A nanobody against a Hibiscus syriacus cystatin domain-containing protein

An arginine on a β-strand is the lone charged residue at this site on the cystatin domain-containing protein of Hibiscus syriacus. Around it lie hydrophobic and neutral polar side chains from the strands and nearby loops. Every structure here, and every gain, loss or unchanged result, is computed rather than measured.

Target sequence: MAKAELTIIALSMLAMLFTAVNGQAAGGITAIDAKTSKEAEELGRFAVEEYNKKGNQLQFEQVVQAAQQDTNYFLRIEASDKGEKKTFNTVVQVQSGKKEMLSFT

Starting nanobody: QVQLQESGGGLVQAGGSLRLSCAASEHTSSIYSMGWFRQAPGKEREFVAAIRLSSGSTYYADSVKGRFTISRDNAKRTQYLQMSSLKPEDTAVYYCAADNFPVFSPDPGLYDYWGQGTQVTVSS

The predicted pose of the binder on its target:
């Protein structure tokens, strides 16, 4: 492997690590600390509220995993359904302060 | 429903090698990571290795790093765990697992789909 090619590979690996540490990636996904992020909690509650508007009666418990890709937030949520704790995955898009639930499964 | 099928387990002498395979059903459209966990009798299930399907990035437990290699055959929706320099302490049931969340985790509680397990026994 040529010296210049090794240098390019090393710089690319460093850039990827730097992006991951800073929570930013070029079109990538950035982890969010679900236990400390108030935004993740707010989006999780929003998703449960939106899901309930469709005739469901979930009670939000917590967000257990969260990630962001551009304007999309991926949330793994614990919520109670008739007293039974269940886990759901949701995607919420936030653009210019407007929230939209894209999926809830 | 995603279904995972392990194969390749067996009995091997210390210092030997085995390759485990895990095939996923044709309905795997939401899977972000595939990986391996293992459980020895009387112990908790522990992380062994995982591969991110989008990037090909790999992750290993410290106890297997340098000895085990995870890989994926993109055409066959099959992942492999190549185990080399096996030790008696590697004896366990090995489980294939899949995660439909976009962030990697070594926590078995965060994996959505599991295979039935395959026994690996390393004799001294």
């Amino acid at each position: 492997m040529a010296k210049a090619e090794l240098t390019i590979i090393a710089l690319s690996m460093l850039a990827m690590l730097f992006t991951a540490v800073n929570g930013q990636a070029a079109g990538g996904i950035t982890a969010i600390d679900a236990k400390t992020s108030k935004e993740a909690e707010e989006l999780g509650r929003f998703a449960v509220e939106e899901y309930n508007k469709k005739g469901n009666q979930l009670q939000f418990e917590q967000v257990v995993q969260a990630a962001q890709q551009d304007t999309n937030y991926f949330l793994r949520i614990e919520a109670s359904d008739k007293g039974e704790k269940k886990t759901f995955n949701t995607v919420v898009q936030v653009q210019s302060g407007k929230k939209e639930m894209l999926s809830f499964t | 429903q995603v279904q995972l099928q392990e194969s390749g387990g067996g009995l091997v002498q210390a210092g030997g090698s085995l390759r485990l395979s895990c095939a996923a059903s044709e309905h795997t459209s939401s899977i972000y990571s595939m990986g391996w966990f293992r459980q020895a009798p009387g112990k908790e299930r522990e992380f062994v290795a995982a591969i991110r399907l989008s990037s090909g990035s790999t992750y290993y437990a410290d106890s297997v790093k340098g000895r085990f290699t995870i890989s994926r055959d993109n055409a066959k929706r099959t992942q492999y765990l190549q185990m080399s320099s096996l030790k008696p302490e590697d004896t366990a049931v090995y489980y294939c697992a899949a995660d439909n969340f976009p962030v990697f985790s070594p926590d078995p509680g965060l994996y959505d789909y599991w295979g039935q397990g395959t026994q690996v026994t390393v004799s001294s």

Numbering runs sequentially along each chain and follows no antibody scheme. Each mutant is built on and compared with the template, the best design so far. The first template is the starting nanobody, which has no reliably predicted binding mode.

1. The predicted outcome of Val103Leu, Ser105Asp and Leu110Tyr, all in the binder's CDR3, is a gain in binding. A defined complex appears, with Leu103 resting on the target's Ala31 and Ala67, and Asp105 just grazing Gln65. Tyr110 lies against the target's Gln65 and Arg76 and makes a backbone hydrogen bond with that arginine. The larger side chains at 103 and 110 may fill the surface better, though no swap can be credited alone. This mutant becomes the template.

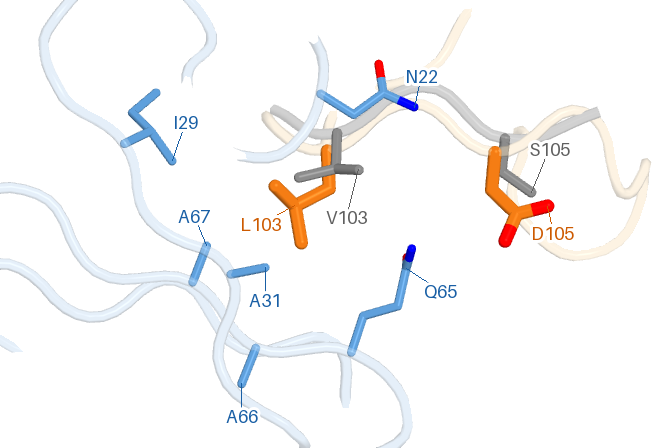
Val103Leu and Ser105Asp near the target's Ala31, Gln65 and Ala67, with the old binder laid onto the new pose; old side chains are gray, new ones orange and target residues blue. The close-ups each come from a single predicted structure, whose polar contacts are dashed; the text goes by what most predictions agree on, which may be fewer bonds.

2. After Ser54Thr in CDR2 and Asp99Ser and Phe101Val in CDR3, the modelled interface is plausibly far less stable. No dependable pose remains. In the template, Ser54 has no lasting target contact, but Asp99 forms a salt bridge with the target's Arg76, and Phe101 covers its Gln65, Ala66, Phe74, Leu75 and Arg76. Serine lacks the charge and valine the broad ring, so the CDR3 swaps are the likelier causes.

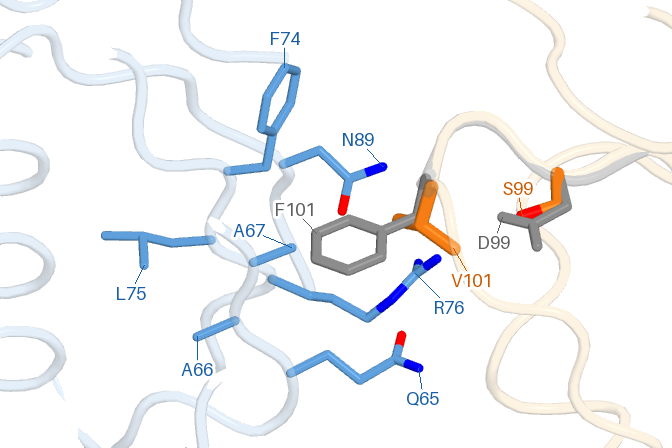
Phe101Val and Asp99Ser, laid onto the template's pose, with the target's Gln65, Phe74, Leu75 and Arg76.

3. The Asp112Thr mutant, changed in CDR3, is expected to bind much more strongly than the template. Asp112 has a salt bridge to the target's Arg76 and a hydrogen bond to Asn89, whereas threonine only brushes Asn89 and Thr105. The binder shifts, and Asn100 trades a backbone hydrogen bond with the target's Asn89 for one through its side chain. Phe101 leaves Ala66 and gains Asn89, while Leu103 reaches Gln65 as Tyr110 leaves it. With Asp99 already paired to the arginine, a second carboxylate may only hold the loop in a poorer position. This mutant is the new template.

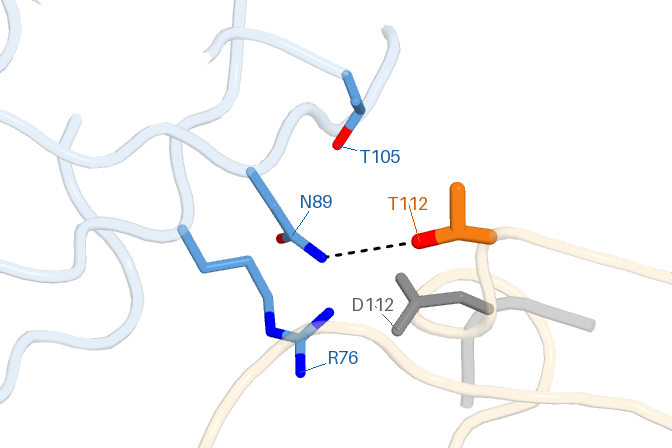
Asp112Thr with the target's Arg76, Asn89 and Thr105.

4. Basically, Asn100Asp, Leu103Ile and Tyr113His in CDR3 push predicted binding downward. Asp100 keeps the asparagine's hydrogen bonds to the target's Asn89 and Thr105, and neither residue at 113 stays in touch with the target. Ile103 holds Gln65 but loses the leucine's contacts with Ala31 and Ala67, and a new hydrogen bond from the binder's Asp105 to Gln65 does not compensate. Isoleucine's branching near the backbone may fit poorly, or the added charge at 100 may be costly.

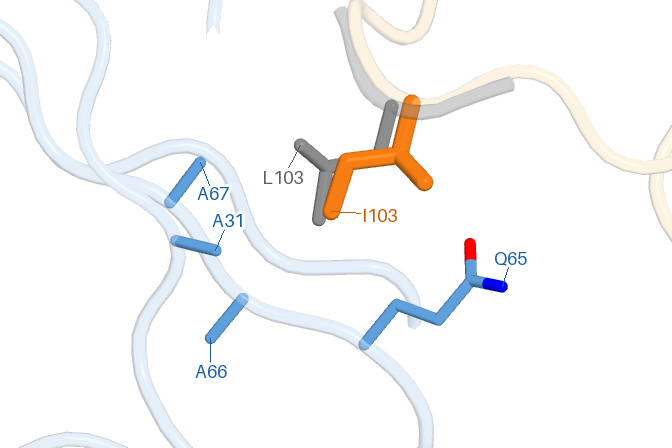
Leu103Ile with the target's Ala31, Gln65, Ala66 and Ala67.

5. The computed outcome of Tyr110Leu is a loss of binding. The template's tyrosine spans the target's Val64, Arg76 and Thr87. In a shifted pose, leucine keeps the backbone hydrogen bond and packing with Arg76 but reaches neither neighbor. This lone reversal suggests that the ring's breadth matters and that tyrosine contributes to the gain in mutant 1.

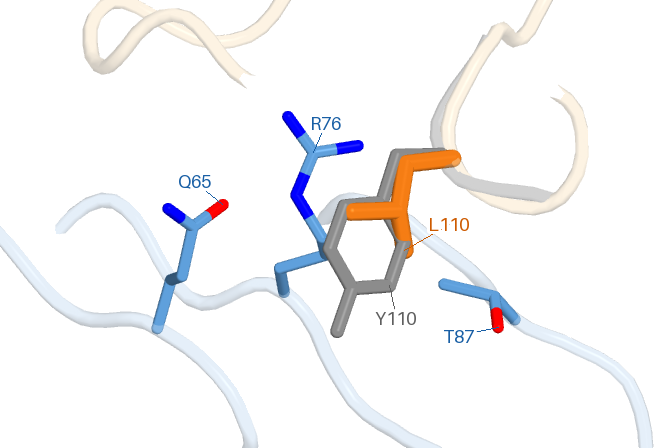
Tyr110Leu with the target's Gln65, Arg76 and Thr87, the old binder laid onto the new pose.

6. With Asp99Asn, Phe101Leu and Leu103Phe, the predicted interface is plausibly much less stable. The binder has no well-defined placement. Asparagine keeps the shape of Asp99 without its charge for the target's Arg76, leucine removes the flat ring at 101, and phenylalanine adds bulk over the target's Ala31 and Ala67. Any of these could be responsible.

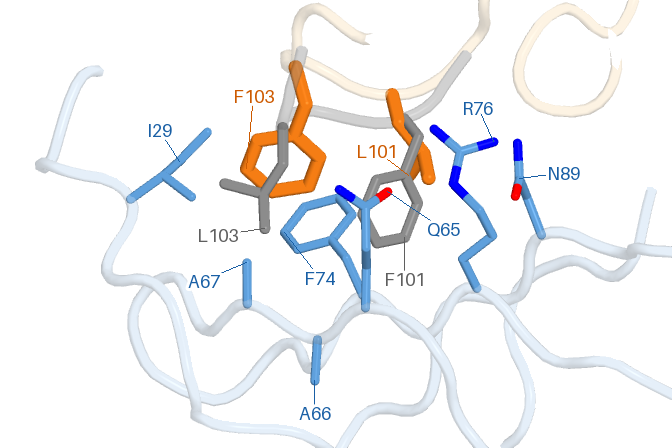
Phe101Leu and Leu103Phe, laid onto the template's pose, with the target's Gln65, Ala67, Phe74 and Arg76.

7. The mutant carrying Asp99Ser, Phe101Tyr and Pro102Lys will presumably bind far more weakly, by prediction, than the template. Its pose is uncertain. Besides removing the acid that pairs with the target's Arg76, it adds a hydroxyl to a closely surrounded ring. It also puts a flexible, charged chain where CDR3's Pro102 nestles against the target's hydrophobic Ile29 and Phe74. These effects cannot be separated.

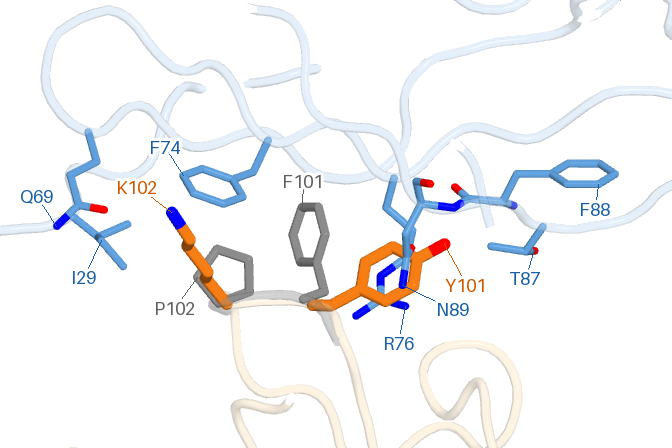
Phe101Tyr and Pro102Lys, laid onto the template's pose, with the target's Ile29, Phe74, Arg76 and Asn89.

8. Together, Leu103Ile, Gly109Tyr and Tyr113Ile in CDR3 push expected binding down. Gly109 only skims the target's Thr87, whereas tyrosine packs against it, makes a backbone hydrogen bond to it and also bonds to Glu78. The binder moves, with Ile103 exchanging the target's Ala31 for Phe18 and Asp105 bonding to Gln65. Position 113 remains out of contact. The added contacts do not explain the decline, though the loss of Ala31 echoes mutant 4.

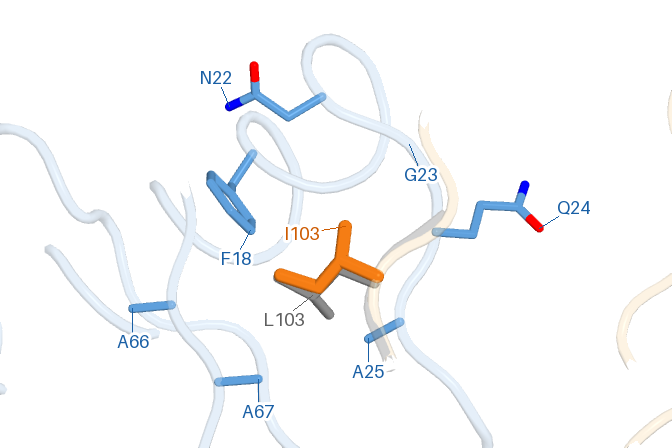
Leu103Ile with the target's Phe18, Ala25, Ala66 and Ala67, the old binder laid onto the new pose.

9. The modelled outcome of Asp107Lys, Gly109Ala and Tyr111Met in CDR3 is a gain in binding. Positions 107 and 111 have no persistent target contact before or after, and Ala109 meets the target's Thr87 as lightly as glycine does. Elsewhere, the binder's Asp99 gains a hydrogen bond to the target's Asn89. The benefit may come indirectly through loop shape, since the swapped residues' own contacts do not account for it. All three swaps enter the template.

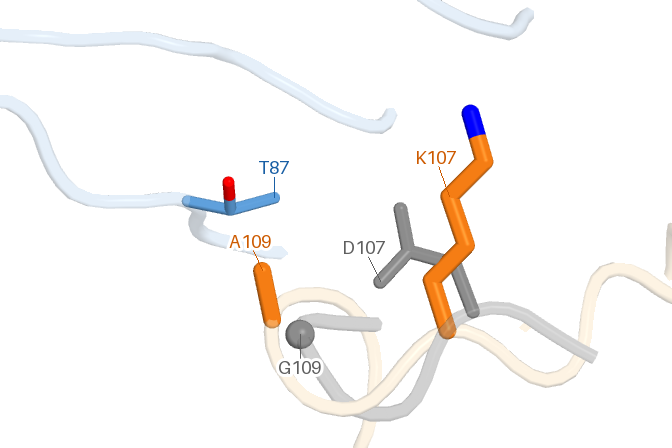
Gly109Ala and Asp107Lys with the target's Thr87.

10. The computed interface after Pro102Gly is plausibly far less stable. This swap alone leaves no credible pose. Proline both restrains the backbone and contacts the target's Ile29 and Phe74, and glycine does neither. Proline probably also helps position its neighbors, Phe101 and Leu103.

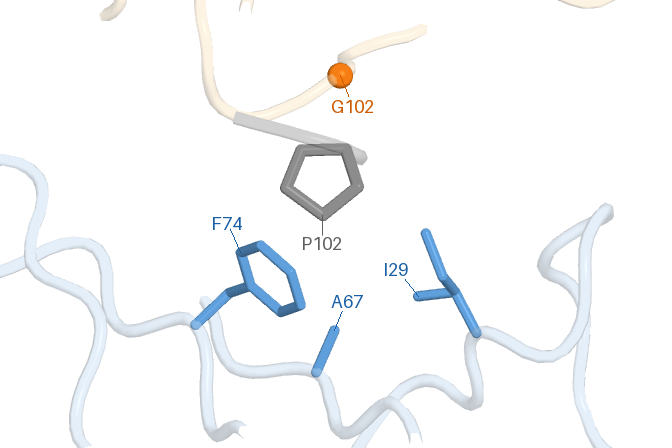
Pro102Gly, laid onto the template's pose, with the target's Ile29, Ala67 and Phe74.

11. The Asn100Ser, Phe101Met and Tyr110Trp mutant is predicted to bind much more weakly than the template. No arrangement emerges with confidence. Serine may be too short to bridge the target's Asn89 and Thr105, methionine lacks the flat face of Phe101, and tryptophan may be too large between the target's Val64 and Thr87. None is tested alone.

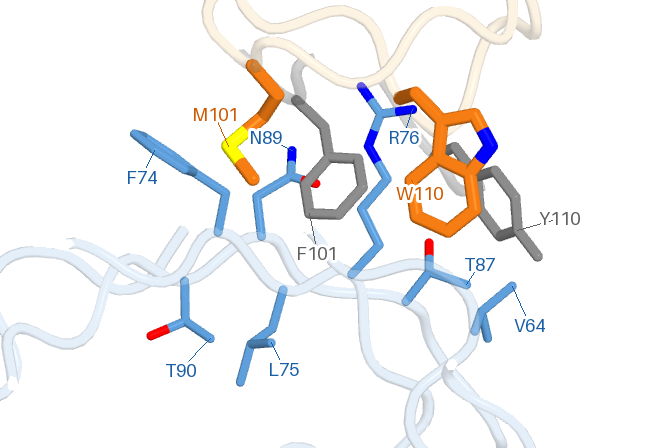
Phe101Met and Tyr110Trp with the target's Val64, Phe74, Arg76 and Thr87.

12. Basically, Asn100Ala, Phe101Tyr and Leu103Tyr push modelled binding sharply downward. The complex loses its definition. Alanine cannot make the side-chain hydrogen bonds of Asn100, and the tyrosines add bulk and hydroxyls where Phe101 meets the target's Phe74 and Leu75 and where Leu103 meets its alanines. Lost bonds and crowding are both reasonable explanations.

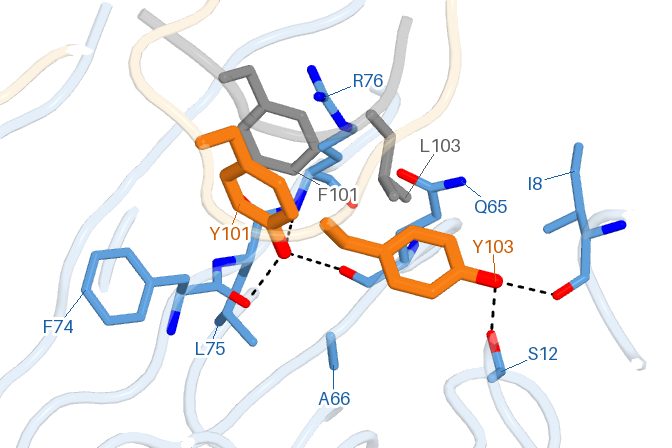
Phe101Tyr and Leu103Tyr with the target's Gln65, Phe74, Leu75 and Arg76.

13. The expected outcome of Asp99Tyr, Tyr110His and Thr112Phe is a large loss of binding. There is no trustworthy pose to inspect. In this template, Asp99 and Thr112 both hydrogen-bond to the target's Asn89, and Asp99 still pairs with Arg76. Bulky rings probably disrupt this polar cluster, while histidine offers less surface than Tyr110.

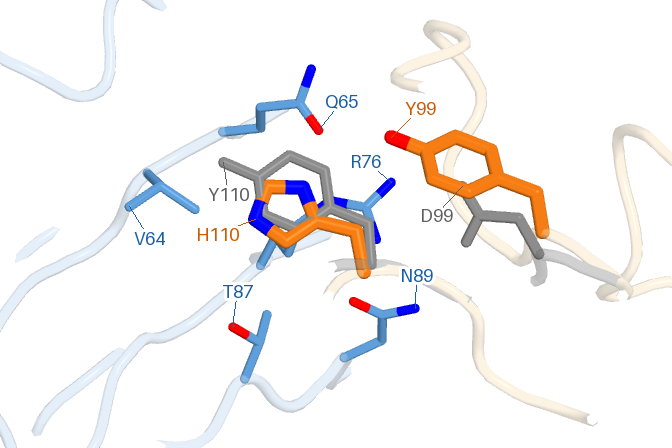
Tyr110His and Asp99Tyr, laid onto the template's pose, with the target's Val64, Arg76, Thr87 and Asn89.

14. After Tyr110Asp, the predicted interface is plausibly much less stable. As with leucine, the pose shifts and the backbone hydrogen bond and packing with the target's Arg76 survive, while Val64 and Thr87 are lost. Aspartate forms no salt bridge despite the nearby arginine. Its small size and the cost of shielding its charge from water may explain the steep drop.

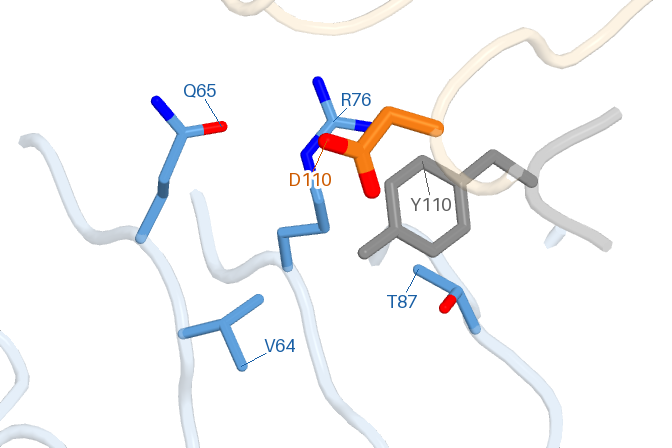
Tyr110Asp with the target's Val64, Gln65, Arg76 and Thr87.

15. The mutant with Tyr32Lys in CDR1, Tyr110Ser and Thr112Asp is expected to bind far more weakly than the template. Its placement is unresolved. Tyr32 only skirts the target's Ile29 and Phe74, so its role is unclear. Removing the ring at 110 and restoring the acid at 112 both go against earlier single-swap results, making these the likelier causes.

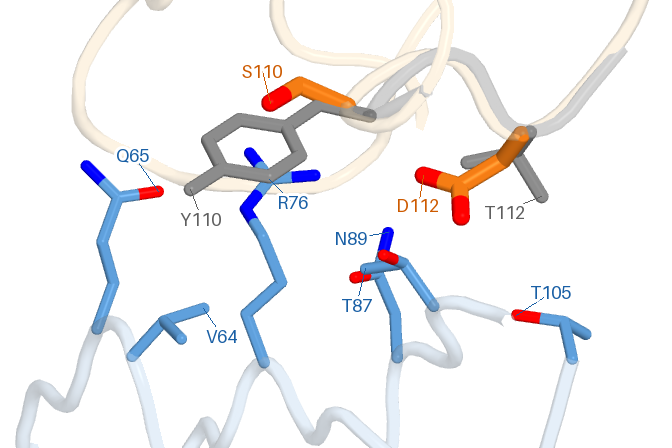
Tyr110Ser and Thr112Asp, laid onto the template's pose, with the target's Val64, Arg76, Thr87 and Asn89.

16. On its own, Asp105Pro pushes computed binding steeply downward. Both residues make only glancing contact with the target's Gln65, and the binder's Phe104 even gains a backbone hydrogen bond to it. The contacts leave the loss unexplained, though proline may strain the loop here.

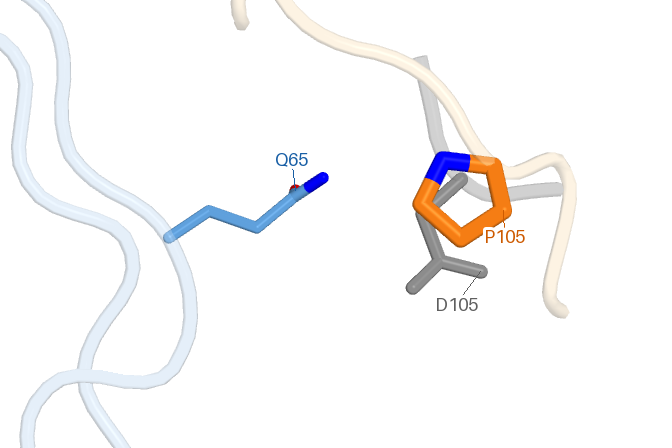
Asp105Pro with the target's Gln65, the old binder laid onto the new pose.

The best design overall is mutant 9, which carries Val103Leu, Ser105Asp, Asp107Lys, Gly109Ala, Leu110Tyr, Tyr111Met and Asp112Thr. It has a confidently modelled interface and is predicted to bind far better than the starting nanobody.

Final nanobody: QVQLQESGGGLVQAGGSLRLSCAASEHTSSIYSMGWFRQAPGKEREFVAAIRLSSGSTYYADSVKGRFTISRDNAKRTQYLQMSSLKPEDTAVYYCAADNFPLFDPKPAYMTYWGQGTQVTVSS

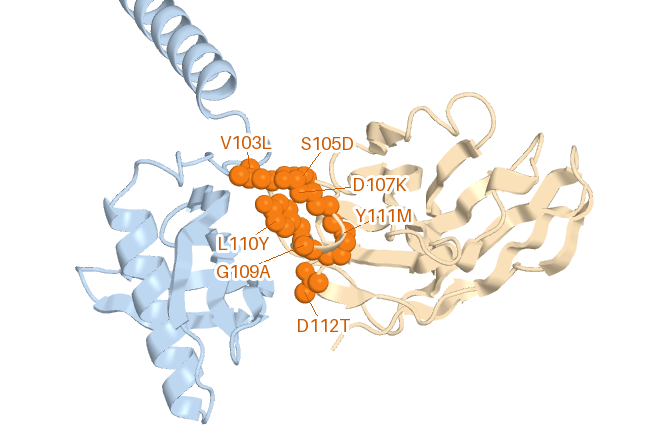
The whole final complex, with the target pale blue, the binder pale orange and side chains that differ from the start as orange spheres.

The predictions favor a CDR3 that surrounds the target's Arg76 with an acid at 99, phenylalanine at 101 and tyrosine at 110, the last also covering the target's Val64 and Thr87. They favor proline at 102 against the target's Ile29 and Phe74, and leucine at 103 over Ala31, Gln65 and Ala67. Small, neutral polar side chains, Asn100 and Thr112, suit the target's Asn89, with Asn100 also reaching Thr105. The evidence is firmest at 102, 110 and 112, since 99, 100, 101 and 103 change only in combinations. Single swaps argue against glycine at 102, proline at 105, leucine or aspartate at 110, and a second acid at 112, even though that acid can pair with the arginine.